Interviewer: What surface does this minibinder cover on its target, the antitoxin SocA-like Panacea domain-containing protein from Fusobacterium?

The target: MSNLDKICSLIFYKDNNISNLVLQKLLYFIQAYSLVKYGKEAFTEEIEAWMYGPVVPEAYYNVKNNNNFYKNNDYQMLDEKTSGIVEEVVDVFGKINPFVLVDLTHSYSPWKNAWENIGWNAIIDTKDIAEYHRERGNENNGSIF

The starting binder: MSVTKEAKKQLYQLASKKRTLDELLGMSNRELQRFIEENPKIRNILLEQGDADSPAEVKEVFRQAFEEGGQ

A model of the two together, with the target as the first chain:
């Protein structure tokens, strides 16, 4: 059972009605937060540049194929550091208009550069995510988003 | 996919003026990306539906739109 499975389980535990579009934006924010705060990935699965912003394809298709795939108790095995990140990201972003989240992630260079320079389905390098959001936090009084 | 009949009709009207269905389905991911970015009305319709995010899903939307509009 991957950390991605546990993270998604916690997201749906906190909000059972989260759309697949919102889920993908939250996963990007969770990964960026973990990279900046702890210097490590929250999950190892790839993030790709898609039309509506960054997507974790494994999670995308699991939910698309079965809306209830992550509606389980797997979150109970997630470590406290990662659980804390997930809870904060869901609390801050989980009720925001999905297309506001899309526009926001479109404005970040990790998605924009991958999408524009490589194209649809380009892998977004986690090094780029970490560098951009760390720099953004330095410029915005600690706000990395 | 939950693309509305109205959205599919609009997509057909806009896309069929530019490409055949075979041409759209034969595009690479990069070609499809450029086609959508070069056609803002098509892009906006796809974004507003919120439902087709991968290249394969977008191509399926075009297939449905052409089948319904090309009858």
């Amino acid at each position: 059972m991957s950390n991605l499975d546990k993270i998604c389980s916690l997201i749906f535990y906190k909000d059972n009605n989260i759309s697949n579009l919102v889920l993908q934006k939250l996963l990007y924010f969770i990964q960026a937060y973990s990279l900046v705060k702890y210097g490590k990935e929250a999950f190892t699965e790839e993030i790709e540049a898609w039309m509506y912003g960054p997507v974790v394809p494994e999670a995308y298709y699991n939910v698309k194929n079965n809306n209830n795939f992550y509606k389980n108790n797997d979150y109970q095995m997630l470590d406290e550091k990662t659980s804390g990140i997930v809870e904060e990201v869901v609390d801050v972003f989980g009720k925001i208009n999905p297309f506001v989240l899309v526009d926001l992630t479109h404005s970040y260079s990790p998605w924009k550069n991958a999408w524009e320079n490589i194209g649809w389905n380009a892998i977004i390098d986690t090094k780029d995510i970490a560098e951009y959001h760390r720099e953004r936090g330095n410029e915005n009084n600690g706000s990395i988003f | 996919m939950s693309v509305t009949k109205e959205a599919k009709k609009q997509l057909y009207q806009l896309a069929s003026k530019k490409r055949t269905l075979d041409e759209l389905l034969g595009m690479s991911n990069r070609e499809l990306q450029r086609f959508i970015e070069e056609n803002p009305k098509i892009r906006n319709i796809l974004l507003e539906q919120g439902d087709a995010d991968s290249p394969a899903e977008v191509k399926e939307v075009f297939r449905q739109a052409f089948e319904e509009g090309g009858q």

Designer: It covers helices and loops rich in aromatic residues, including target W50, Y52, Y60, W115 and W120, along with positively charged K64. All structures and binding effects here are computed, not measured.

Interviewer: With the best design so far as our baseline, what does I36A/L47Y/S54R do?

Designer: Predicted affinity falls sharply. The original residues rest against target M51 and W120, Y52, and W50, respectively. The variant cannot be placed reliably, so its new contacts are unknown.

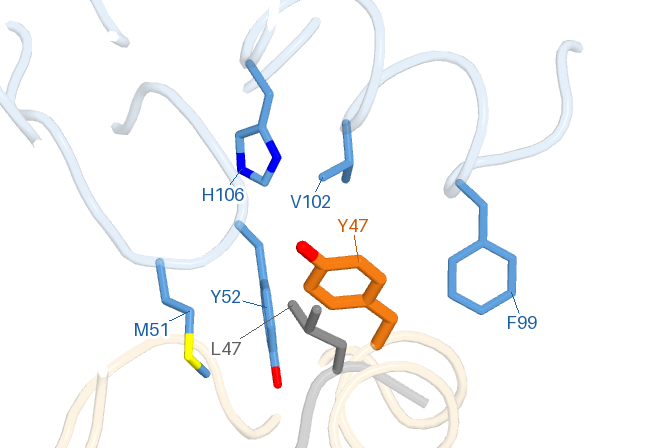
L47Y is shown with the old side chain gray, the new one orange, and target Y52, F99 and V102 blue. In every panel, a dashed line is a polar contact in that particular model; a bond that most other predictions lack is treated as absent in the text.

Interviewer: And R30M/Q33T?

Designer: It is a poorer predicted binder. Both positions trade hydrogen bonds to the target backbone for packing against target W115, and the binder shifts. Methionine lacks arginine's donors, and threonine may be too short to replace glutamine.

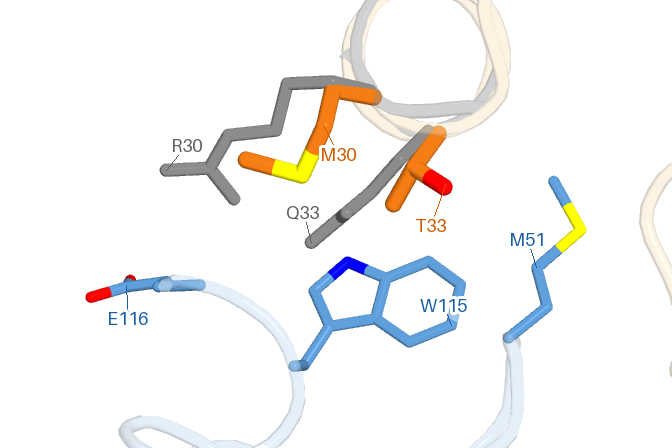
R30M/Q33T appears near target M51, W115 and E116, with the old binder overlaid on the new pose.

Interviewer: What about N44Y/D53F?

Designer: Predicted affinity rises, making this the baseline. Binder Y44 reaches target F99, where asparagine had no steady contact. Binder F53 gives up aspartate's contacts for a backbone hydrogen bond to target Y60, while binder R43 and L46 settle against target Y52. Better coverage of aromatic surface may explain the gain, but neither mutation is isolated.

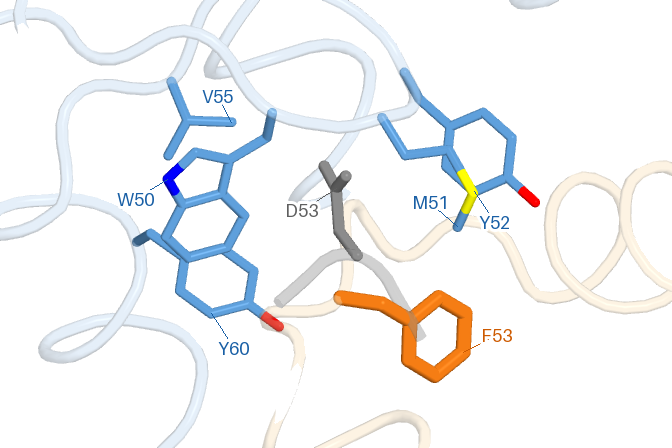
D53F is shown with target W50, Y52 and Y60.

Interviewer: How does M1V/D51E/E57D fare?

Designer: It is expected to hurt. Binder V1 gains contact with target K64, but E51 loses aspartate's salt bridge to it and hydrogen bond to target Y60. Binder D57 keeps its polar contacts but loses packing. Both charges are preserved, so side-chain length may matter.

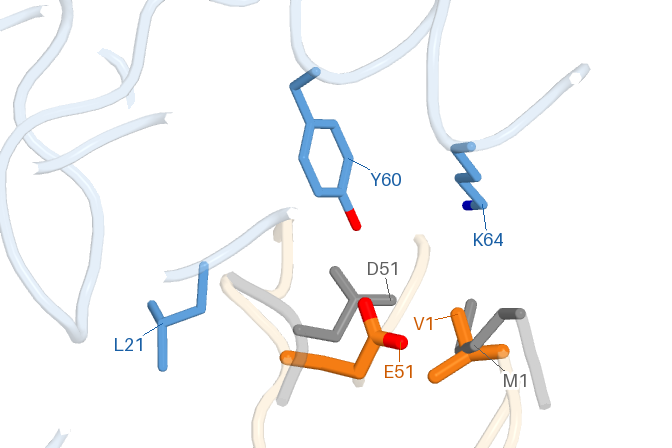
M1V/D51E is shown with target L21, Y60 and K64.

Interviewer: And R30N/Q33V?

Designer: Predicted affinity falls. Binder N30 loses arginine's contacts with target I118 and G119. Binder V33 lies against target W115 and W120, but its nonpolar side chain cannot hydrogen-bond to their backbone as glutamine does.

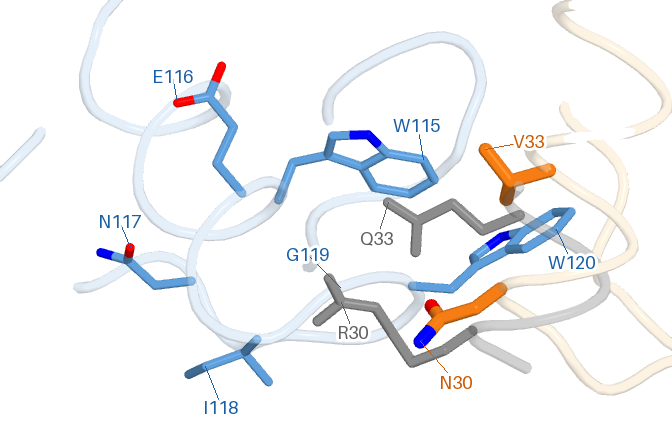
R30N/Q33V appears beside target W115 through W120.

Interviewer: What does Q33R/F53L do?

Designer: It is predicted to be very damaging. Binder R33 keeps the bond to target W115's backbone but loses the one to W120. Binder L53 retains its backbone bond to target Y60, while binder D51 loses its hold on that tyrosine. These losses may add up.

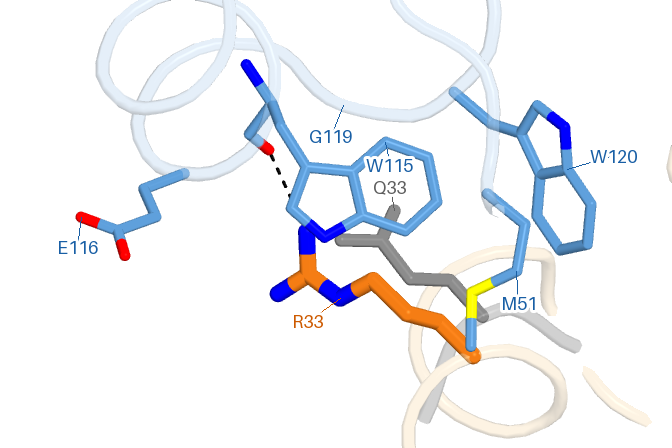
Q33R is shown with target W115 and W120.

Interviewer: And R43M/S54T/E57L?

Designer: It is a much poorer predicted binder. Binder M43 preserves arginine's contacts, and T54 adds one with target Y61. The likeliest cost is binder L57, which cannot make glutamate's hydrogen bond to target Y60 or salt bridge to K64.

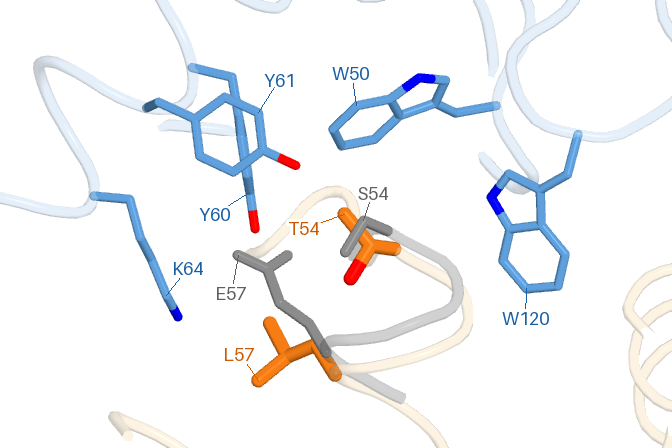
S54T/E57L appears with target W50, Y60, Y61 and K64.

Interviewer: What about L32F/E48D?

Designer: It is expected to hurt. Binder F32 meets target W120 as leucine does, and binder D48 loses only a glancing contact with target F99. The contacts leave this result unexplained.

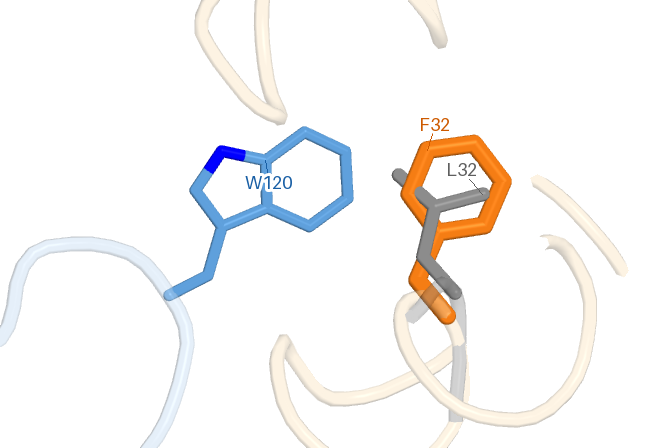
L32F is shown beside target W120.

Interviewer: How does L46I/A52V fare?

Designer: Predicted affinity falls steeply. Binder I46 stays against target Y52, and binder V52 adds target L21 and V55 to alanine's partners, W50 and Y60. However, binder D51 loses target Y60, and binder R43 loses packing against target Y52. The branched replacements may displace their neighbours.

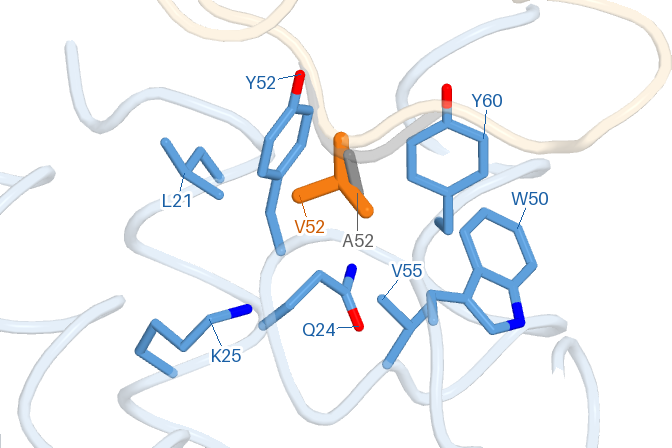
A52V appears among target L21, W50, V55 and Y60.

Interviewer: And Q33E/V58A?

Designer: It is expected to hurt greatly, and no dependable bound structure emerges. Glutamate lacks the amide with which binder Q33 bonds to the target backbone, and alanine shrinks a side chain resting on target W120. Either could contribute.

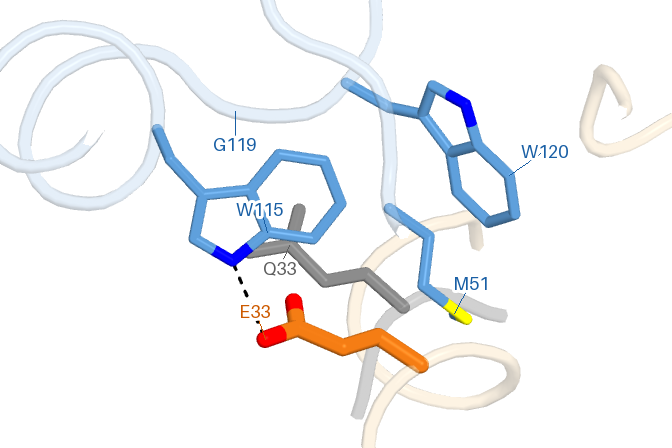
Q33E is shown with target W115, G119 and W120.

Interviewer: What does S16K/R43Y/E48K do?

Designer: It is predicted to be advantageous and becomes the baseline. Binder Y43 keeps arginine's contacts with target Y52 and adds M51. Binder K48 lies against target F99, which glutamate only grazed, as binder Y44 loosens its contact there. Position 16 has no steady contact either way. The ring and lysine's hydrocarbon stem may suit this nonpolar patch, though their effects cannot be separated.

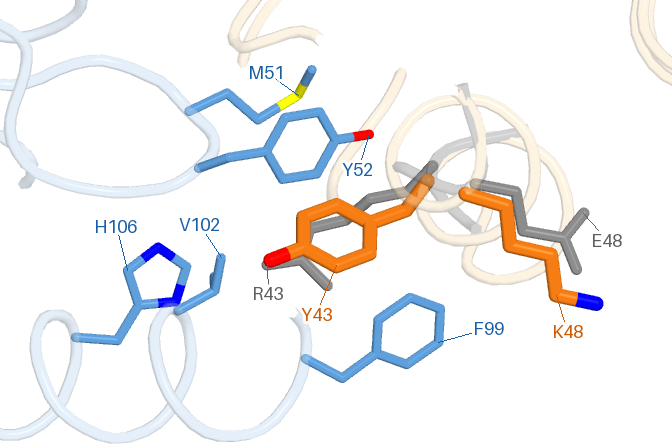
R43Y/E48K appears with target M51, Y52 and F99.

Interviewer: And Y44W/G50Q?

Designer: It is predicted to be tolerated, with about the same affinity, so the baseline stays. Either ring at binder position 44 only brushes target F99. Binder Q50 loses glycine's backbone bond to target L21, perhaps offset by new contacts from binder R30 and Q33.

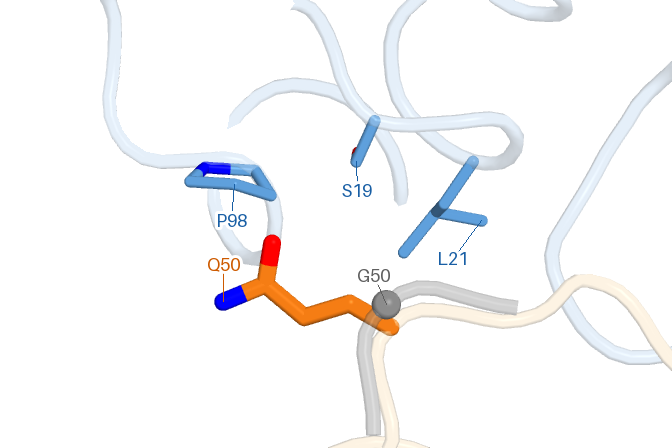
G50Q is shown with target S19, L21 and P98.

Interviewer: What about G50L/D51I/A52R?

Designer: It is a far poorer predicted binder, with no trustworthy placement. The baseline loop fits against target L21, W50 and Y60, and added bulk or the missing aspartate may spoil that fit.

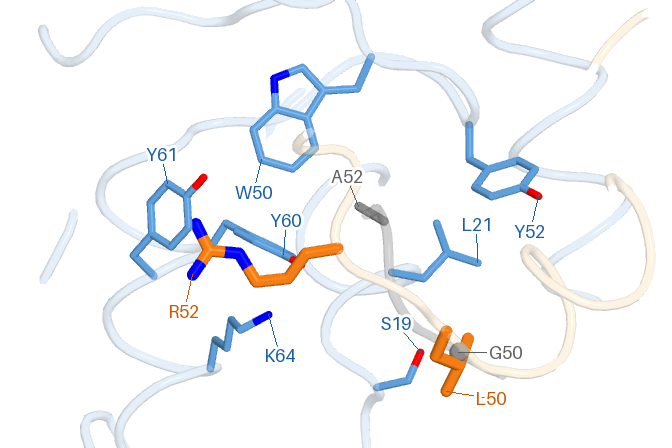
G50L/A52R is overlaid on the baseline pose near target L21, W50 and Y60.

Interviewer: How does N29E/L32Y fare?

Designer: Predicted affinity falls markedly. Binder position 29 is marginal before and after, but Y32 only grazes target W120, where leucine sat against it. Binder I36 loses that ring too, so uncovering it is a plausible cause.

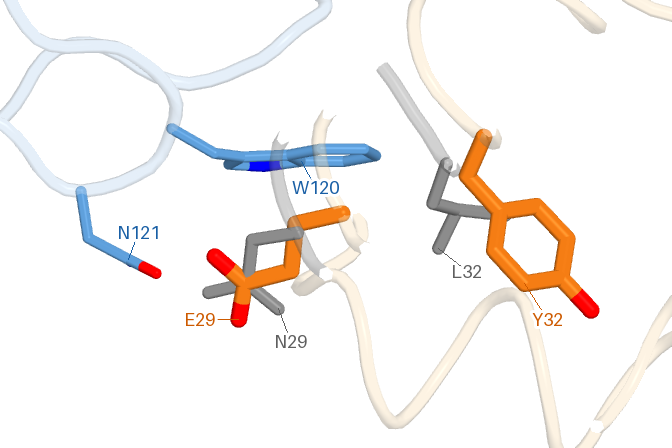
N29E/L32Y appears beside target W120 and N121.

Interviewer: And R30H/Y43Q/P55I?

Designer: It is predicted to be damaging. Binder H30 loses arginine's bond to target E116's backbone, and binder Q43 loses tyrosine's contact with target M51. Both may lack the necessary reach. Binder I55, like proline, meets target W120.

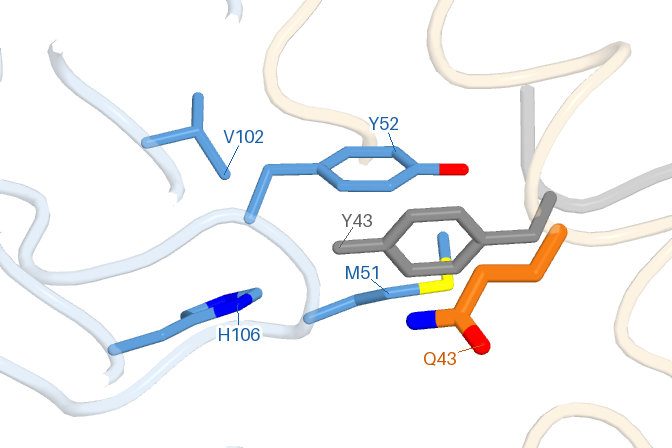
Y43Q is shown with target M51 and Y52.

Interviewer: What does I36T/Y44F/S54L do?

Designer: It is expected to hurt badly, and its placement is uncertain. Threonine brings polarity to a position facing target M51 and W120, while leucine may crowd target W50, serine's partner. Binder Y44 has little contact to lose.

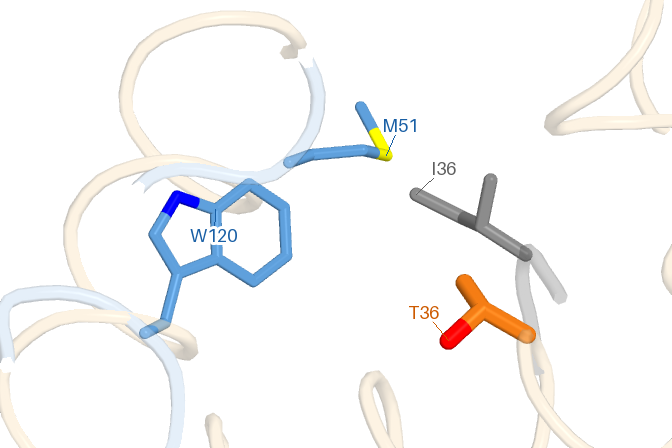
I36T is overlaid on the baseline pose beside target M51 and W120.

Interviewer: And L32I/I36Y/L47I?

Designer: Predicted affinity falls sharply. All three positions keep their partners, and binder I47 adds target V102. Hydrogen bonds from binder E37 to target W115 and binder F53 to target W120 disappear, suggesting that the new shapes disturb the wider fit.

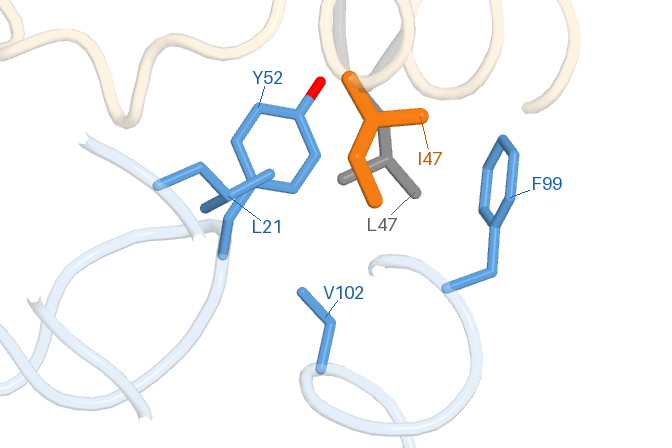
L47I appears with target Y52, F99 and V102.

Interviewer: Which design comes out best?

Designer: The one carrying S16K/R43Y/N44Y/E48K/D53F. It is a far better predicted binder than the start, with a confidently modelled interface.

Its sequence: MSVTKEAKKQLYQLAKKKRTLDELLGMSNRELQRFIEENPKIYYILLKQGDAFSPAEVKEVFRQAFEEGGQ

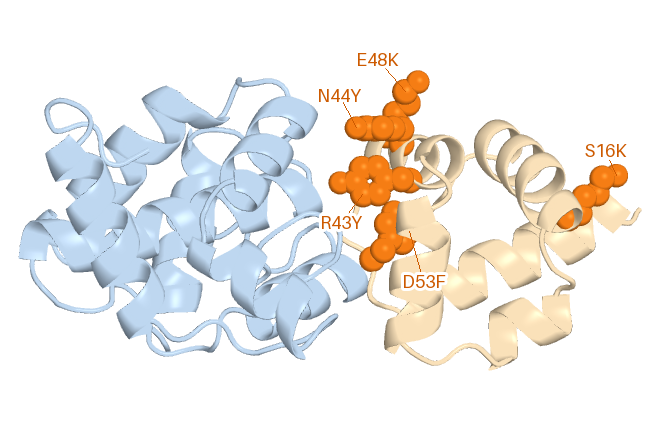
The final complex shows the target pale blue, the binder pale orange, and side chains changed from the start as orange spheres.

Interviewer: What does this target want from a binder?

Designer: Mutations come in groups here, so individual preferences are inferences. The predictions favor nonpolar cover for target W120, supplied by binder L32, I36, P55 and V58. Over target M51, Y52 and F99, they favor binder Y43, L46, L47 and K48. Binder Y44 and F53 help as a pair, although position 44 ends up peripheral.

They also favor precisely placed polar groups: binder R30 and Q33 for the target backbone at E116 and W115, acidic binder D51 and E57 for target Y60, and E57's salt bridge to target K64. Small binder residues, A52 and S54, suit the space beside target W50.

The predictions argue against enlarging those small residues, replacing binder Q33, resizing or removing the two acids, and swapping the interface leucines or isoleucine for aromatic or differently branched side chains. An added contact often accompanies a poorer predicted binder when existing hydrogen bonds are lost.